# Minibinder variants against an AAA+ ATPase domain-containing protein

The target was an AAA+ ATPase domain-containing protein from Tissierellia.

Target sequence: MTNFKDLDFLVESLRKVDNGKNHIFITGNIKVGKTTLLKAFIEKYYKDSKIDGIMTELVITDLFRIELFRYGTDERFVIGERKNEMEFFDDVFLKKSFEFMEGFKDNDILIFDEIGNKELHLREYSKKLLSLFEKNRIFAVLKKAGNPIIDNLDKLENFVIFDLDKFYE

Starting binder: GAVVELDKVVTKVKDGKVISVVSILIPGTENSPKAFVVTFEVTADTKEEVEKKTKERVQEYKEDFA

This is the structural model for those sequences.
Amino acid sequence: MTNFKDLDFLVESLRKVDNGKNHIFITGNIKVGKTTLLKAFIEKYYKDSKIDGIMTELVITDLFRIELFRYGTDERFVIGERKNEMEFFDDVFLKKSFEFMEGFKDNDILIFDEIGNKELHLREYSKKLLSLFEKNRIFAVLKKAGNPIIDNLDKLENFVIFDLDKFYE
Amino acid sequence: GAVVELDKVVTKVKDGKVISVVSILIPGTENSPKAFVVTFEVTADTKEEVEKKTKERVQEYKEDFA
């Protein structure tokens, strides 16, 4: 969402559910606004915090491309492309994600944007991700449809999920 | 206006603990007329304790979003 008034309201609403220790998850079927909200929230309230993480970004040029990068860095790795249908490069995704995770520190806040059904079907990735959820405070954007994190909430403690679907209706 | 509403509760028992996953609807305000949903968990030793903690958390959010 590009509306400054809505974004400021959502950032302050997230702040009200932030108890300083809980995992903060943002979800919704809408494709616009979740990443922007998370970035604005971090900029306002966590600018000086030690933060690491794994980011994805849809890049729209003459074709649609999904790029992976480590939070706070400029290097980009193509993990998917759409010509007629989306093609995923799972080996690139896994290799780079695990390389980034090797650098994560136990006291960092870890950002994951976006965690979805595709990533969680990669068994080694989902195992590693859940172990990080036990060790670190997590800020994440969750893809809503078919997300097994919601189905495995009994393995997580101290979280809130902020659902934007009604906000943008 | 509109008030915070309990939307959904899913309760289960795991490892001797009672866990509820609770969704609440936070209504719009004069300054932001659009609603959103917050989902959280509550864990305790008994169902009665979980229900009490859930009511307390809902009341806290009612006050925070009033």
């Amino acid at each position: 969402m590009t509306n400054f008034k809505d974004l400021d309201f959502l950032v302050e609403s997230l702040r009200k559910v932030d108890n300083g220790k809980n995992h903060i998850f943002i979800t919704g079927n809408i494709k616009v606004g979740k990443t922007t909200l998370l970035k604005a929230f971090i900029e306002k309230y966590y600018k000086d915090s030690k933060i690491d993480g794994i980011m994805t970004e849809l890049v729209i040029t003459d074709l649609f491309r999904i790029e992976l990068f480590r939070y706070g860095t400029d290097e980009r790795f193509v993990i998917g492309e759409r010509k007629n249908e989306m093609e995923f490069f799972d080996d690139v995704f896994l290799k780079k994600s695990f390389e980034f995770m090797e650098g994560f520190k136990d006291n960092d806040i870890l950002i994951f944007d976006e965690i979805g059904n595709k990533e969680l079907h990669l068994r080694e990735y989902s195992k590693k991700l859940l172990s990080l959820f036990e060790k670190n405070r997590i800020f994440a954007v969750l893809k809503k449809a078919g997300n097994p994190i919601i189905d495995n909430l009994d393995k997580l403690e101290n979280f809130v999920i902020f659902d934007l679907d009604k906000f943008y209706e | 206006g509109a008030v915070v509403e309990l939307d959904k509760v899913v309760t289960k028992v795991k490892d001797g603990k009672v866990i509820s996953v609770v969704s609440i609807l936070i209504p719009g305000t004069e300054n932001s007329p659009k609603a959103f949903v917050v989902t959280f968990e509550v864990t305790a030793d008994t169902k009665e304790e979980v229900e009490k903690k859930t009511k307390e958390r809902v009341q806290e959010y009612k006050e925070d979003f009033a």

Every structure and every effect on binding described here was computed, not measured in an experiment.

## The binder's strands and the loop before strand 3

Round 1 combined P27K and E41D, and predicted binding was greatly improved. Binder position 27, on strand 2, made no lasting contact as either proline or lysine. On strand 3, the shorter Asp41 kept the glutamate's contacts with target Glu157, Asn158 and Phe159 and added a hydrogen bond to the Phe159 backbone. That bond offered a plausible explanation, but neither mutation was tested alone. The double mutant became the current lead.

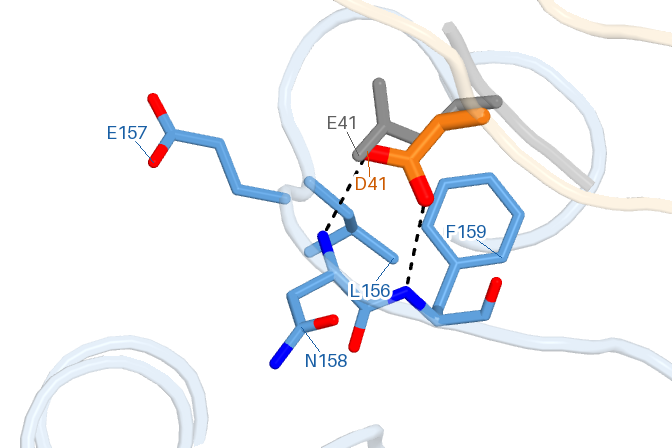
E41D beside target Glu157, Asn158 and Phe159, with the old side chain in gray, the new one in orange and target residues in blue. Throughout, dashed lines are the polar contacts of just the one model drawn; only those that persist from model to model count as bonds in the text.

Round 2 tried K34L, which scored far below the current lead and was dropped. Lys34, in the binder loop before strand 3, had formed a salt bridge with target Asp6 while resting against Phe167. Leucine could offer a hydrophobic surface but no partner for the carboxylate. The variant could not be placed reliably on the target, so any link to the missing salt bridge remained an inference.

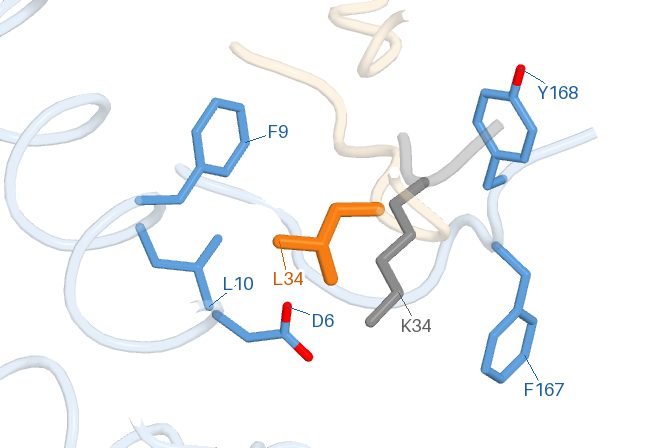
K34L with target Asp6, Phe9, Leu10, Phe167 and Tyr168.

In round 3, V21Y and D64R went in together, and computed binding went up. On binder strand 2, Val21 had touched target Leu153 and Phe159, whereas the larger Tyr21 met Ile150 and Phe159. In the binder's helix, Arg64 lay along target Lys16 and hydrogen-bonded to its backbone, where Asp64 had made only a hydrogen bond. Either larger side chain may have helped by covering more of the target. Both were carried forward.

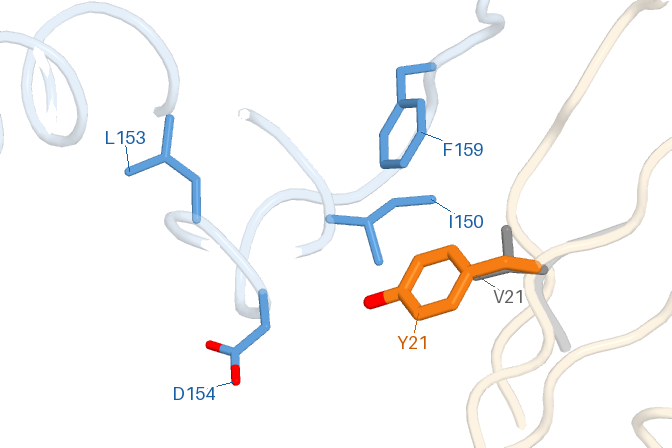
V21Y among target Ile150, Leu153, Asp154 and Phe159.

Round 4 paired K34V with T43H and left predicted binding essentially unchanged. Binder Val34 touched target Asp6, Phe9 and Phe167 but could not form the salt bridge. On strand 3, His43 settled against target Glu157, which threonine had only grazed. Elsewhere, binder Ala2 and Phe36 gained hydrophobic contacts, while Val38 lost target Val17. Gains and losses may have cancelled, and neither mutation was kept.

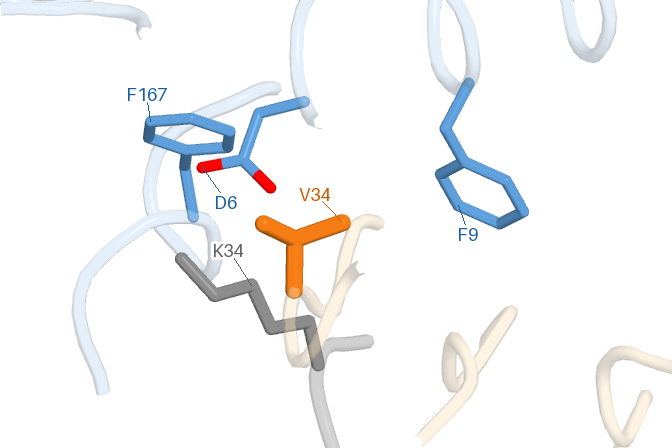
K34V with target Asp6, Phe9 and Phe167.

Round 5 tested K34V alone, and predicted affinity fell sharply. Binder Val34 now touched only target Phe9, having given up both the Asp6 salt bridge and the Phe167 contact. Comparison with round 4 suggested that His43 had compensated for a damaging valine, although it did not show whether His43 would help with lysine in place. The current lead retained Lys34.

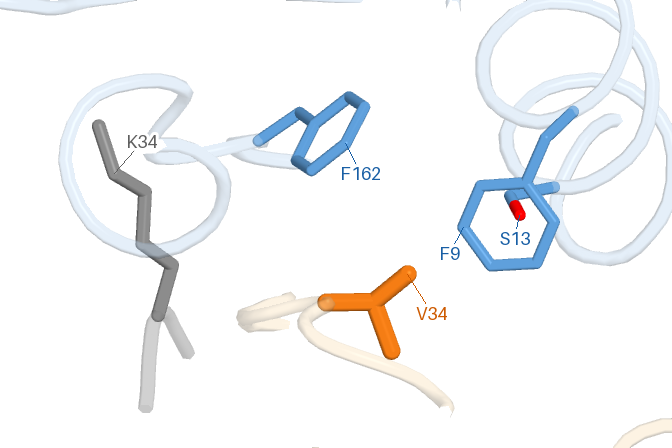
K34V near target Phe9, Ser13 and Phe162, with the old binder laid onto the new pose.

## Strand 3 and the helix

Round 6 reversed a charge with D41K, and predicted affinity rose. Binder Asp41 had hydrogen-bonded to the backbone of target Asn158 and Phe159, but it also sat against the like-charged Glu157. Lys41 formed a salt bridge with that glutamate, stayed against Phe159, and hydrogen-bonded to the backbone of Leu153, Asp154 and Leu156. Its ammonium group probably suited the carbonyl oxygens exposed where this target helix gave way to a loop.

Nearby, binder Lys12 gained a salt bridge with target Asp154, and binder Tyr21 shifted from target Ile150 and Phe159 to Leu153 and Asp154. This variant became the current lead.

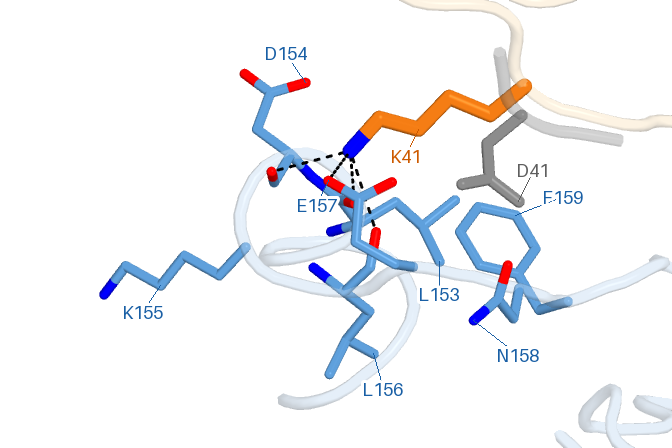
D41K beside the target stretch from Leu153 to Phe159.

Round 7 brought in V38L and R57K, with no real change in computed binding. On strand 3, Leu38 kept the valine's contacts with target Val17 and Val160 but lost Phe162. In the binder's helix, Arg57 had only brushed target Val160, and Lys57 found no consistent partner. The extra bulk at position 38 appeared to add nothing in this pairing, and both mutations were set aside.

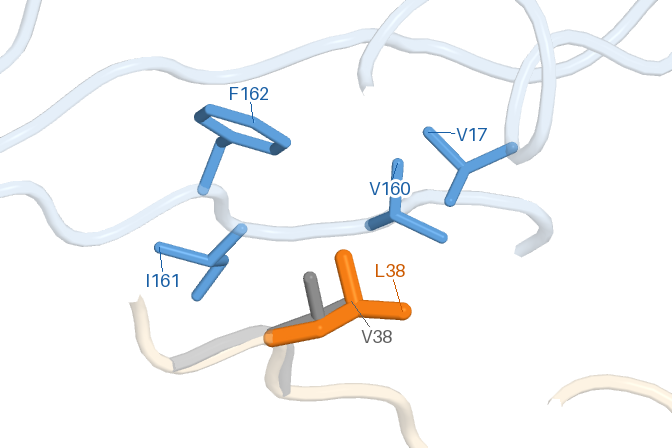
V38L with target Val17, Val160, Ile161 and Phe162.

With F65Q in round 8, predicted binding was reduced. The ring of Phe65, in the binder's helix, had lain across Ser13, Lys16 and Val17 on one face of a target helix. Glutamine made only glancing contact with Lys16. A flexible polar side chain was probably a poor replacement for a broad nonpolar ring on this surface, and Phe65 stayed.

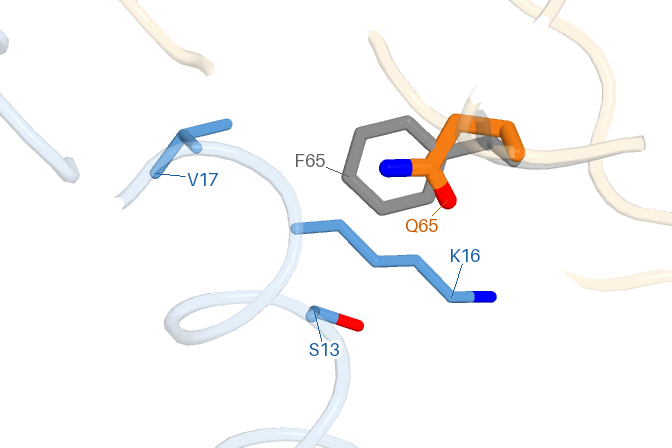
F65Q facing target Ser13, Lys16 and Val17.

## Side chains along strands 2 and 3

Round 9 combined L25H and F36N, and the variant scored about level with the current lead. On strand 2, His25 retained little of the leucine's contact with target Lys166. On strand 3, Asn36 still met target Phe162 but no longer reached Phe9 or Ser13, while binder Ala2 picked up Phe9. The large ring at position 36 thus seemed dispensable, at least alongside His25. Neither mutation was adopted.

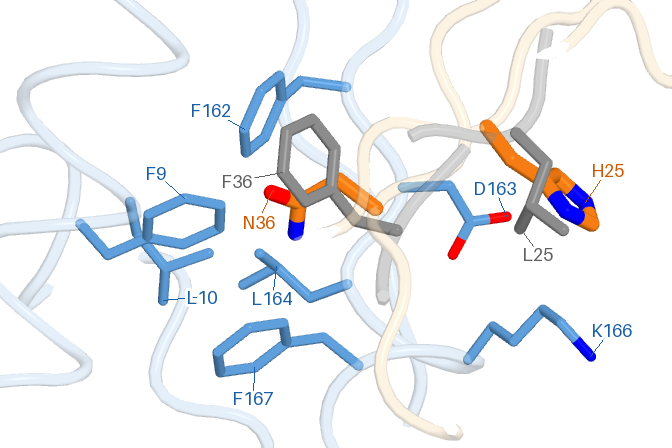
F36N and L25H with target residues including Phe9, Phe162, Lys166 and Phe167.

Round 10 made the mutation Y21F, and predicted affinity held steady. Binder Tyr21 had rested on target Leu153 and hydrogen-bonded to both the side chain and the backbone of Asp154. Phenylalanine, lacking the hydroxyl, lost those bonds but remained against both residues. This suggested that the ring supplied most of the position's value. The current lead kept its tyrosine.

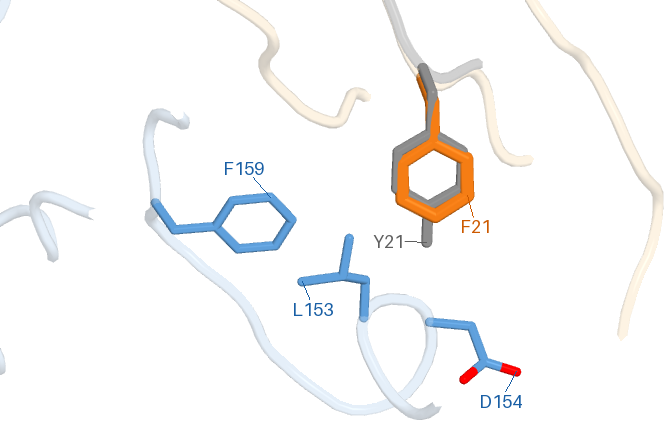
Y21F beside target Leu153, Asp154 and Phe159.

Round 11 changed the same position with Y21S, and computed binding went down. Binder Ser21 had no persistent contact with the target, and the salt bridge between binder Lys41 and target Glu157 also disappeared. Taken with the phenylalanine result, this implied that a hydroxyl on a short side chain could not stand in for a ring that reached target Leu153. The serine was discarded.

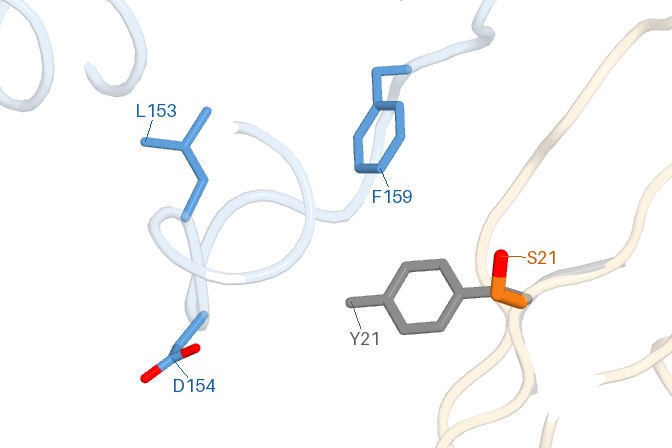
Y21S beside target Leu153, Asp154 and Phe159.

Round 12 introduced K41W, and the variant was expected to be a much weaker binder. Trp41 lay against target Asp154, Phe159 and Ile161, but the lysine's hydrogen bonds to the target backbone and its salt bridge with Glu157 were gone. Binder Tyr21 also lost its hold on target Leu153 and Asp154. Aromatic bulk apparently could not replace the polar network and may have displaced the tyrosine. Lys41 was retained.

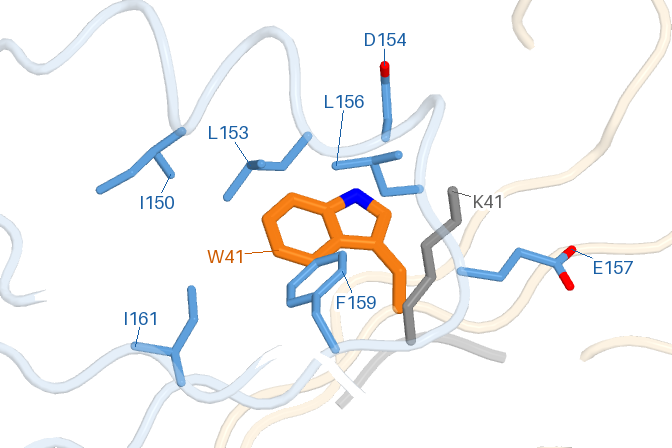
K41W among target residues including Leu153, Asp154, Glu157, Phe159 and Ile161.

In round 13, F36V scored above the current lead. Binder Phe36 had contacted target Phe9, Ser13 and Phe162, while the smaller Val36 sat against Phe162 and Phe167. Next to it, binder Ala35 gained a main-chain hydrogen bond with target Lys166. A compact, beta-branched residue favors strand geometry, and it may have let this end of strand 3 pair more closely with the target. Val36 was carried forward.

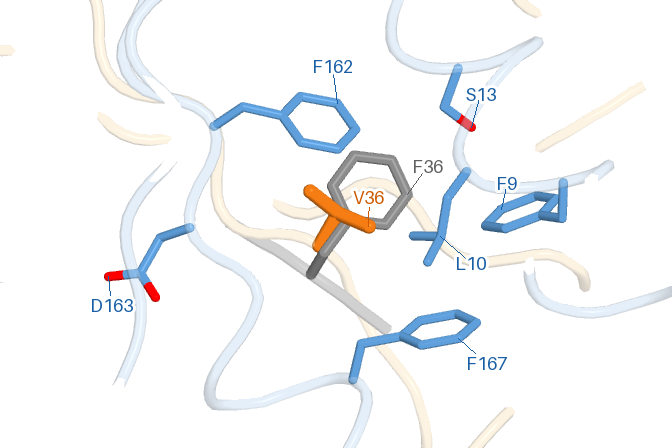
F36V with target residues including Phe9, Ser13, Phe162 and Phe167.

Round 14 tried Y21F with Val36 now present, and predicted binding was effectively unchanged. Binder Phe21 stayed against target Leu153 but gave up the tyrosine's hydrogen bonds to Asp154 and to the Leu153 backbone. As in round 10, these bonds seemed to bring little net benefit, perhaps because water could satisfy the same groups. Tyr21 remained.

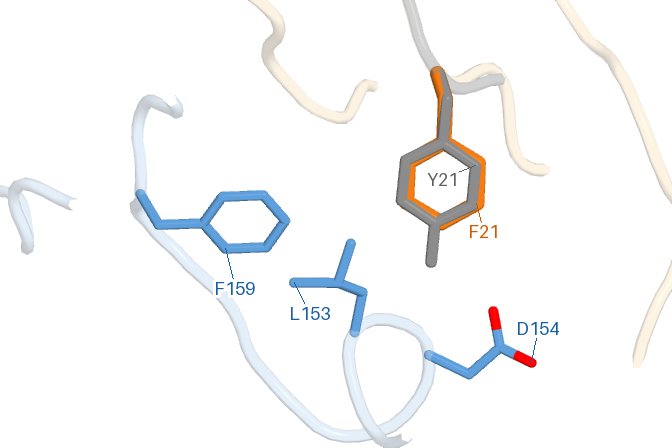
Y21F with target Leu153, Asp154 and Phe159.

## The loop facing target Asp6 and Phe9

Round 15 tested G28R, and computed binding hardly moved. Gly28, in the binder loop, had made only faint contact with target Phe9. Arg28 leaned on that ring, formed a salt bridge with target Asp6 and hydrogen-bonded to the backbone of Lys5. These seemingly favorable contacts did not explain the flat result, and the mutation was not kept.

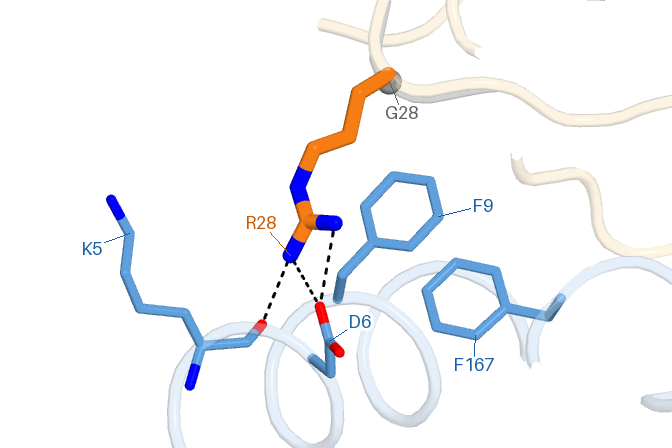
G28R near target Lys5, Asp6, Phe9 and Phe167.

Round 16 followed with G28Y, which also scored about the same as the current lead. Binder Tyr28 hydrogen-bonded to target Asp6 and met the rings of Phe9 and Phe167, and binder Ile26 reached Phe9 too. However, binder Val38 lost target Val17, and binder Tyr21 lost its bond to the target Leu153 backbone. For both arginine and tyrosine, giving up glycine's backbone freedom may have offset the new contacts. Gly28 stayed.

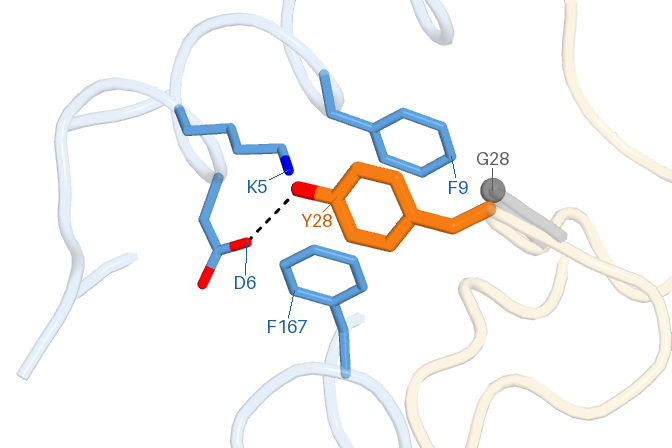
G28Y near target Lys5, Asp6, Phe9 and Phe167.

Round 17 introduced K34N, leaving predicted affinity about where it was. Binder Asn34 lost the salt bridge with target Asp6 but stayed against Phe167 and hydrogen-bonded to its backbone. A positive charge was therefore not required in this background. Since leucine and valine had each fared badly alone in earlier leads, the position seemed to prefer a side chain able to make a polar bond. The mutation was not adopted.

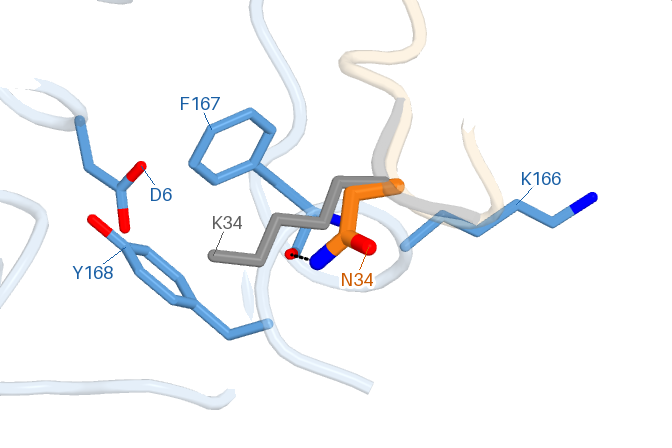
K34N with target Asp6, Lys166, Phe167 and Tyr168.

## The whole interface

The best design overall came from round 13 and scored far above the start, from which it differed by V21Y, P27K, F36V, E41K and D64R.

Final binder: GAVVELDKVVTKVKDGKVISYVSILIKGTENSPKAVVVTFKVTADTKEEVEKKTKERVQEYKERFA

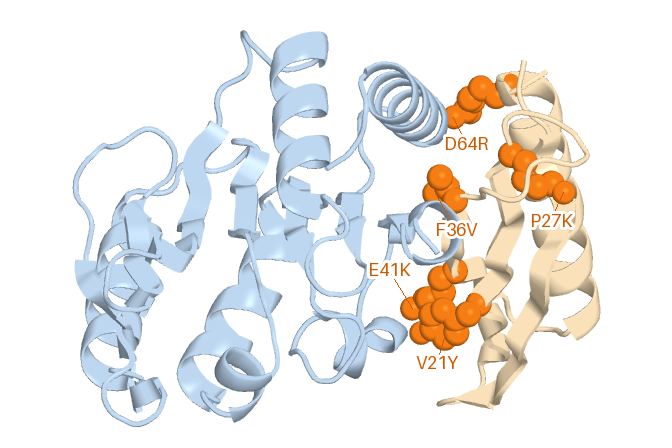
The whole final complex, with the target in pale blue, the binder in pale orange and side chains that differ from the start as orange spheres.

The predictions favored a binder that laid strand 3 along the target's own strand, with main-chain hydrogen bonds from binder Thr39 to target Ile161, from Val37 to Asp163, and from Ala35 in the adjoining loop to Lys166 and Phe167. Compact hydrophobic side chains suited this stretch, with valines at binder positions 36 and 38 against target Phe162. At binder position 41, the preferred residue was lysine, which reached both target Glu157 and the backbone around Asp154.

Around that strand, the predictions favored an aromatic ring, tyrosine or phenylalanine, at binder position 21 against target Leu153, and phenylalanine at position 65 over target Ser13, Lys16 and Val17. Binder position 34 did well with lysine or asparagine beside target Phe167. Binder Lys27 and Arg64 arrived only in pairs of mutations, so their own contributions remained unknown.

The changes to avoid, by these predictions, were tryptophan at 41, serine at 21, glutamine at 65 and an uncompensated aliphatic residue at 34. Adding contacts from binder position 28 brought no computed gain.